# A helical minibinder against an archaeal UBC core domain-containing protein

Target sequence: MPWLPEAIWKRRLESELVLMSESNSGSFSCSADKTVYEIVLNGPGLSKEGGTVSKRGTHLVRVLLKREFPYAGGIEVTWLSPIFHPNIRSEDGKVCIKLINQWAEGQTVKQVVDALKQLLENPNPASPLNHEAADYFEANPNALNFAEPPAFRKPRIVG

Starting binder sequence: NDEPLTDPQRSAFFRAMAAGIARADSRFSGEDMATANEFISRQARAQTLAEAREIYREFMEFLAR

Co-folded model of the target and the binder:
Amino acid sequence: MPWLPEAIWKRRLESELVLMSESNSGSFSCSADKTVYEIVLNGPGLSKEGGTVSKRGTHLVRVLLKREFPYAGGIEVTWLSPIFHPNIRSEDGKVCIKLINQWAEGQTVKQVVDALKQLLENPNPASPLNHEAADYFEANPNALNFAEPPAFRKPRIVG
Amino acid sequence: NDEPLTDPQRSAFFRAMAAGIARADSRFSGEDMATANEFISRQARAQTLAEAREIYREFMEFLAR
Repeated sequence: MPWLPEAIWKRRLESELVLMSESNSGSFSCSADKTVYEIVLNGPGLSKEGGTVSKRGTHLVRVLLKREFPYAGGIEVTWLSPIFHPNIRSEDGKVCIKLINQWAEGQTVKQVVDALKQLLENPNPASPLNHEAADYFEANPNALNFAEPPAFRKPRIVG
Repeated sequence: NDEPLTDPQRSAFFRAMAAGIARADSRFSGEDMATANEFISRQARAQTLAEAREIYREFMEFLAR
């Protein structure tokens, strides 16, 4: 088994919590055994409720550090709040973190959180877990522009 | 002495607070967002169910204003 010895693994979990607590990574909670983080992310995103796409500025994600951590496959990320995003599976919130998982042996929870902030703001429709969202973002490249007044978005007769 | 906050309880409070912020954040000033995030940080540090409940009450009062 390519696992750290348990005592070393637990010490690594402790150091991850220290790093998260020292960094300006936003608000988070951590489980008693330091394996589960729930993190609030602020940033532009979408949800889809009853067929209606809505803007969301506040997001909740979960990062699970599995026994294999810090090795490949040892980090699991789930989006817990409603989200409509090409790289997040709609039915269970599973996040496509393939690039992060390939780098997982050296990655920290802080680095994962920073990557999730980037993914939130920069959806990648080329490798989707949610094809409907990928199609939406390709058709609506300014969908995450929350601050813009609607002056250029006057209603038009659409098909 | 106080009942320790279990992981499922911590998650339930954290999720409820995040959902409340998400419902209200279009109305938030920058100071409101900072206050909301401070409530989240306080909840994350709660050790007992009683602490978590009190933080949640104060948070709900903040959202209601």

The target was an archaeal UBC core domain-containing protein, and the site lay across its β-strands and their adjoining loops. Helix 1 of the 65-residue binder ran from the target's S31–A32 loop, over E38, V40 and L60, to G57 and T58. Helix 2 lay alongside it, against target S27, S29 and V40.

All structures and outcomes described here were computed predictions of the interface, not measurements. Each round compared one mutation with the incumbent, the best design so far, and only improvements were carried forward.

## Along helix 1

With R10M, in round 1, the binder was predicted to hold the target far less tightly, and the starting design remained the incumbent. Binder R10 had rested against target S29, whereas the methionine variant could not be placed reliably. Methionine is also long and flexible but lacks arginine's charged, polar tip, which may have suited this polar patch. The S29 contact alone did not explain so large a loss.

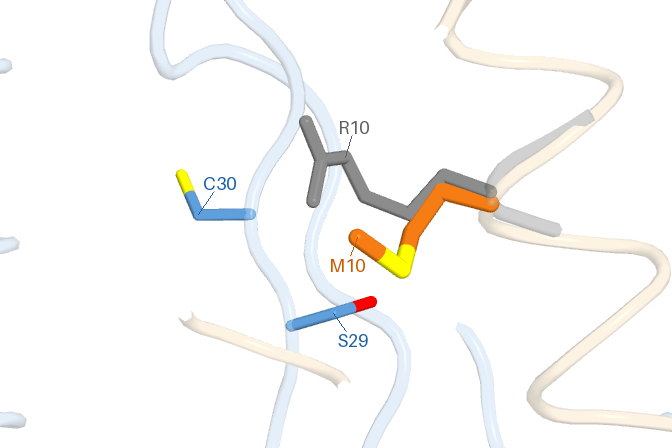
R10M laid onto the earlier design's pose, with the old side chain in gray, the new one in orange and target S29 and C30 in blue. Each close-up shows one of several predicted models, with close polar atoms joined by dashes; only those that persist from model to model count as bonds in the text.

In round 2, A22M was predicted to be highly beneficial for binding, and the variant became the incumbent. The alanine had only grazed target T58, while methionine reached across T58, H59, L60 and S81. Its long, nonpolar side chain probably filled space that a methyl group had left empty, outweighing the loss of contact between binder D25 and target G57.

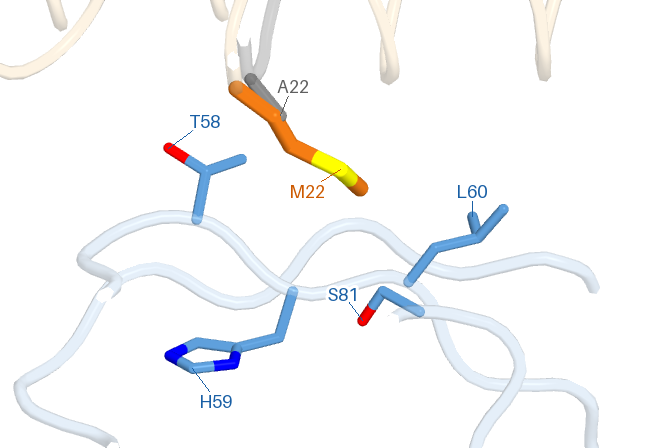
A22M with target T58, H59, L60 and S81.

When I21H was tried in round 3, the incumbent remained the better predicted binder. Isoleucine had leaned on target T58. Histidine kept that contact and added a hydrogen bond to it, while binder D25 gained one to the backbone of target G57. These gains did not explain the decline, although the cost of withdrawing a polar ring from water may have exceeded what the new bonds returned.

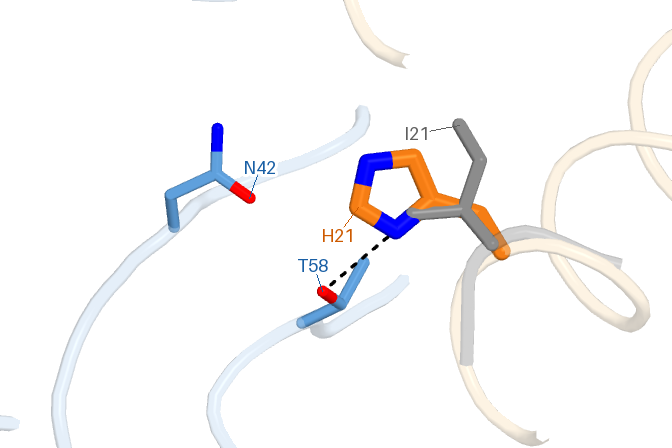
I21H with target N42 and T58.

The D7L variant of round 4 seemed, in the model, to bind far less strongly than the incumbent. Aspartate had fitted against target S31 and A32 and hydrogen-bonded to the A32 backbone. With leucine, no dependable binding arrangement emerged. A hydrocarbon side chain cannot form hydrogen bonds, which suggested that this loop needed a polar partner.

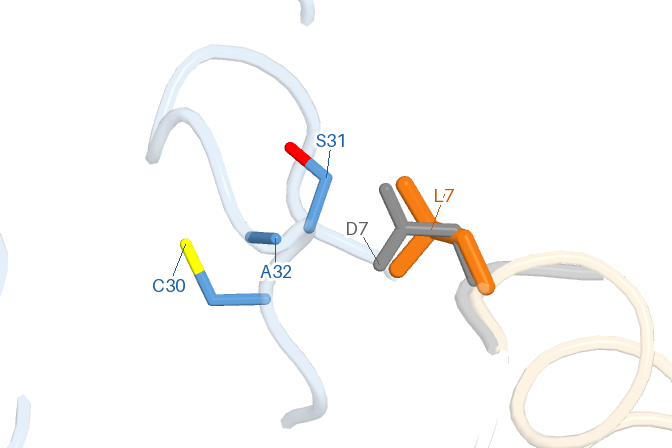
D7L laid onto the earlier design's pose, beside target C30, S31 and A32.

## The strand surface and its edge

With I40L, in round 5, the binder was predicted to grip much more tightly, and the mutation joined A22M in the incumbent. On helix 2, leucine touched target S27 and V40 just as isoleucine had, but the binder shifted on the target and its N37 gained a hydrogen bond to target S27. Leucine branches farther from the backbone and generally suits helices better, so it may have let helix 2 settle more favorably.

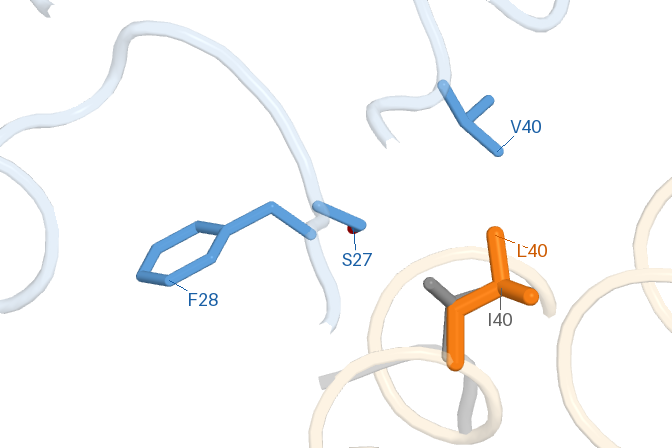
Binder I40L with target S27, F28 and V40.

D25E, in round 6, was computed to be roughly neutral for binding and was not kept. This helix 1 aspartate had hydrogen-bonded to the backbone and side chain of target T58. The longer glutamate preserved those bonds, added one to the G57 backbone and lay against both residues. Elsewhere, binder M33 lost contact with target N42, and binder N37 lost a hydrogen bond to target S27. The acidic group apparently served at either length.

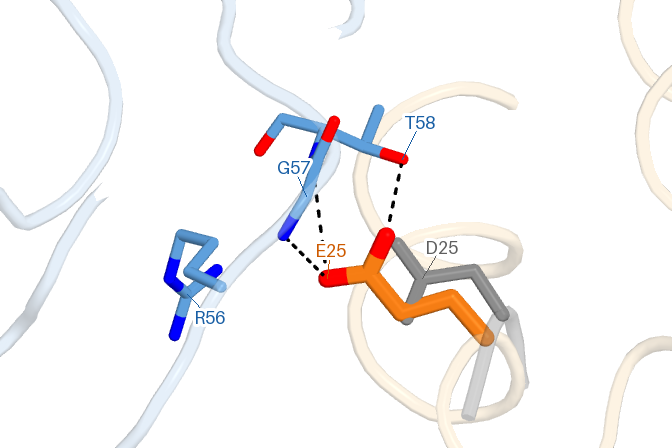
D25E with target R56, G57 and T58.

Introducing F14E in round 7 left the incumbent by far the better predicted binder. From helix 1, F14 had covered target F28, S29, E38, V40 and L60 at the center of the site, and the glutamate variant yielded no trustworthy complex. Losing the broad aromatic ring was the likely cause, perhaps aggravated by placing a negative charge near target E38.

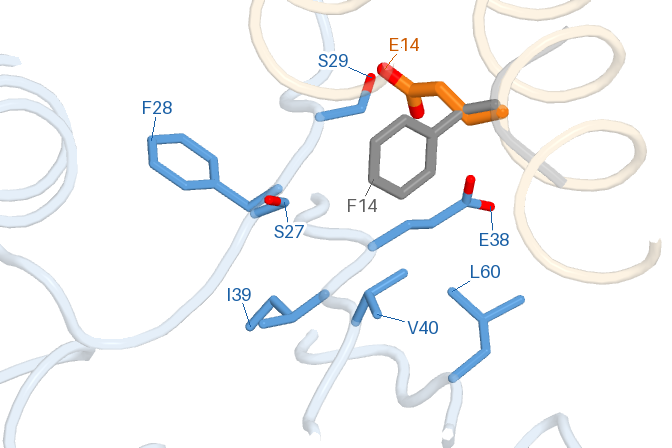
F14E laid onto the earlier design's pose, among target S27, F28, S29, E38, I39, V40 and L60.

## The flanking loops

In round 8, the D7T variant appeared from the prediction to bind less strongly than the incumbent. Threonine retained the contact with target S31 and the hydrogen bond to the A32 backbone, but no longer nestled against A32. Binder R15 also parted from target L60. A small polar side chain thus seemed sufficient to hold the binder in place without fully replacing aspartate.

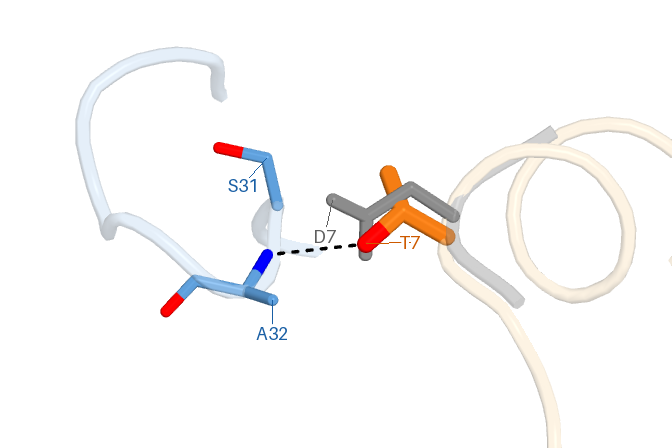
D7T with target S31 and A32.

With F28L, a mutation in the binder's own loop, round 9 gave weaker predicted binding. The phenylalanine had only brushed target A151. Leucine made no consistent target contact, and the binder shifted position. So faint a contact hardly explained the loss, and the ring may instead have helped to brace the binder's helices.

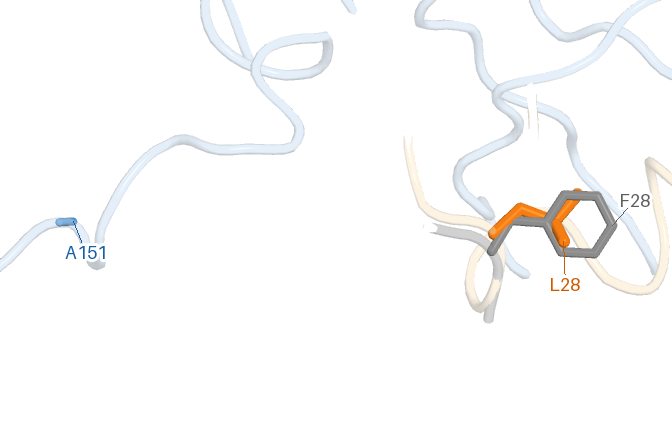
Binder F28L with target A151.

D7N, in round 10, was predicted to be detrimental to binding. Like threonine, asparagine kept the contact with target S31 and the bond to the A32 backbone but lost the close fit against A32. Because asparagine nearly matches aspartate in shape, the result pointed to a role for the negative charge, which leucine and threonine also lacked. No charged partner appeared among the contacts to confirm this.

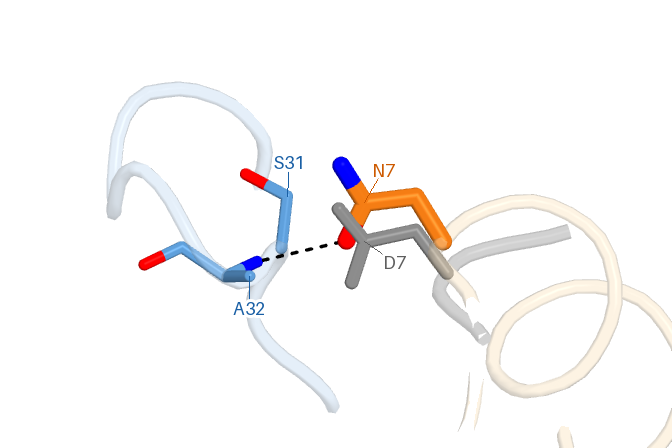
D7N with target S31 and A32.

## The helices over target F28 and S29

When F14P was introduced in round 11, the incumbent remained much the better predicted binder. The ring that had spanned the target strands from F28 to L60 was gone, and the variant had no reliable placement. Proline offers much less surface and lacks the backbone NH used in helical hydrogen bonding, so it may also have distorted helix 1.

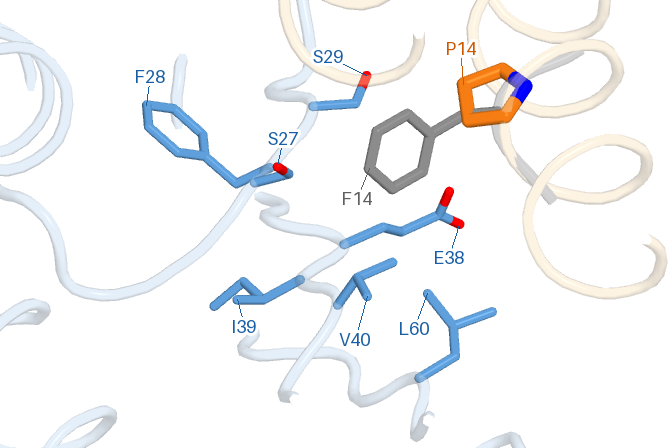
F14P laid onto the earlier design's pose, among target S27, F28, S29, E38, I39, V40 and L60.

The A44G variant of round 12 seemed, as modelled, to bind more strongly and became the incumbent, retaining A22M and I40L. On helix 2, alanine had pressed against target S29, whereas glycine only skimmed target F28 and S29. Binder R10 regained contact with S29, and binder S41 recovered a hydrogen bond to target S27 as binder N37 lost one. Glycine usually costs a helix some stability, but removing the methyl group may have let nearby side chains sit better.

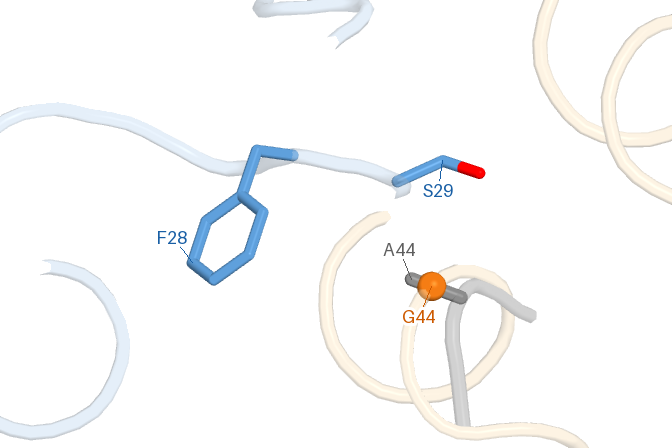
A44G with target F28 and S29.

## From target T58 to the center of the site

With D25L, in round 13, the binder was expected to hold the target less tightly. Leucine touched target G57 but gave up aspartate's hydrogen bonds to T58. Nonpolar contact was apparently a poor substitute for polar pairing at this edge.

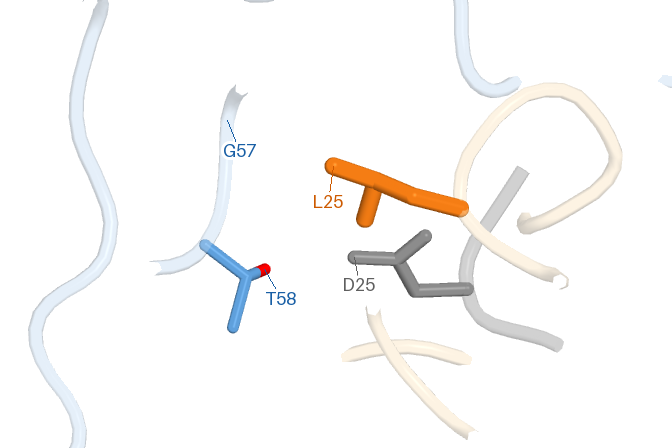
D25L with target G57 and T58.

D25E, tried in round 14 with A44G now present, was again predicted to be about neutral for binding, and aspartate stayed. Glutamate kept the bonds to target T58, added one to the G57 backbone and lay against both residues, this time with no losses elsewhere. The extra contacts brought no clear benefit, possibly because a more flexible side chain costs more to immobilize.

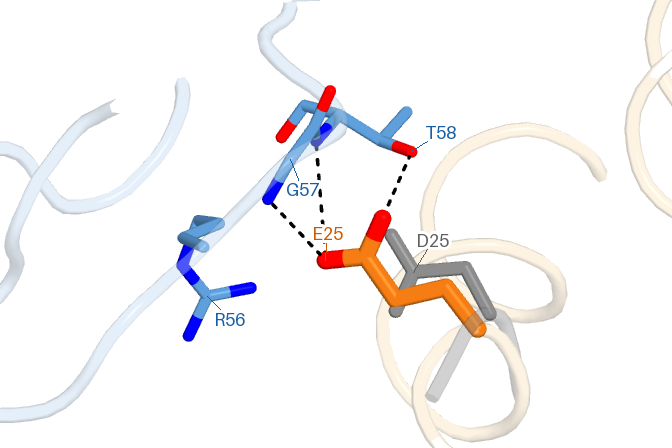
D25E beside target R56, G57 and T58.

Introducing L40N in round 15 left the incumbent the better predicted binder. Asparagine kept leucine's contact with target S27 but lost that with target V40. The two side chains are similar in size, so the loss probably reflected a mismatch between a polar amide and the nonpolar valine.

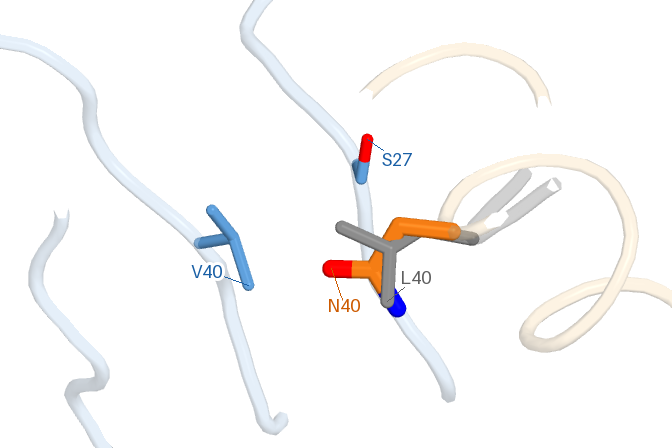
Binder L40N with target S27 and V40.

In round 16, the F14I variant appeared in the prediction to bind far less strongly and was set aside. Phenylalanine had covered target S27, F28, S29, E38, V40 and L60, while isoleucine gave no credible bound arrangement. Taken with glutamate and proline, this suggested that the position needed the ring's reach and flat surface, and that hydrophobicity alone was insufficient.

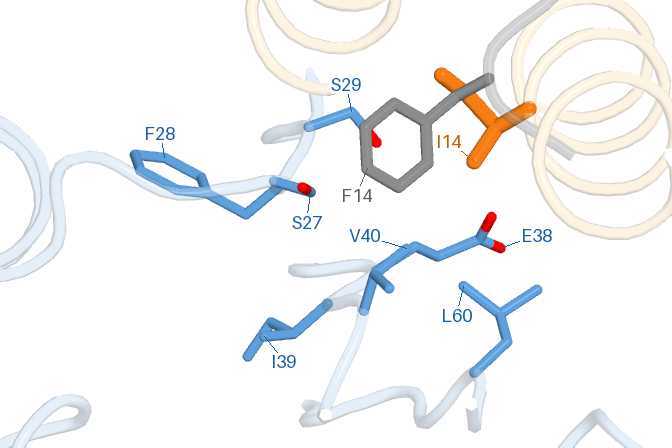
F14I laid onto the earlier design's pose, among target S27, F28, S29, E38, I39, V40 and L60.

## The interface as a whole

The best design was A22M/I40L/A44G. Its complex was modelled with confidence, and it was predicted to bind far better than the starting design.

Final binder sequence: NDEPLTDPQRSAFFRAMAAGIMRADSRFSGEDMATANEFLSRQGRAQTLAEAREIYREFMEFLAR

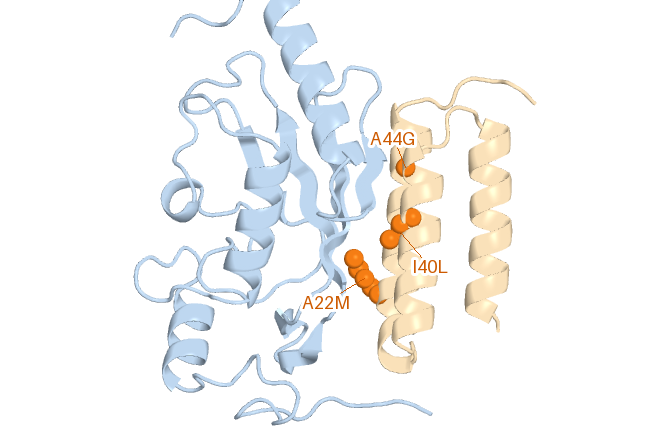
The final complex, with the target in pale blue, the binder in pale orange and the side chains changed by A22M/I40L/A44G as orange spheres.

The predictions favored a well-fitted nonpolar center on the binder: aromatic F14 across the target strands, a long M22 reaching target H59, L60 and S81, and L40 against target V40. They also preferred isoleucine to histidine at binder position 21, glycine to alanine at 44, and phenylalanine to leucine at loop position 28.

Around that center they favored polar binder residues: D7 at the target's S31–A32 loop, R10 beside target S29, and either aspartate or glutamate at 25 to hydrogen-bond with target T58. Binder S11 and R15 paired with target E38, and binder N37 and S41 with target S27, although these positions were never varied. The changes to avoid, by these predictions, were removing the F14 ring, making positions 7, 10 or 25 nonpolar, neutralizing D7, and placing polar side chains at 21 or 40.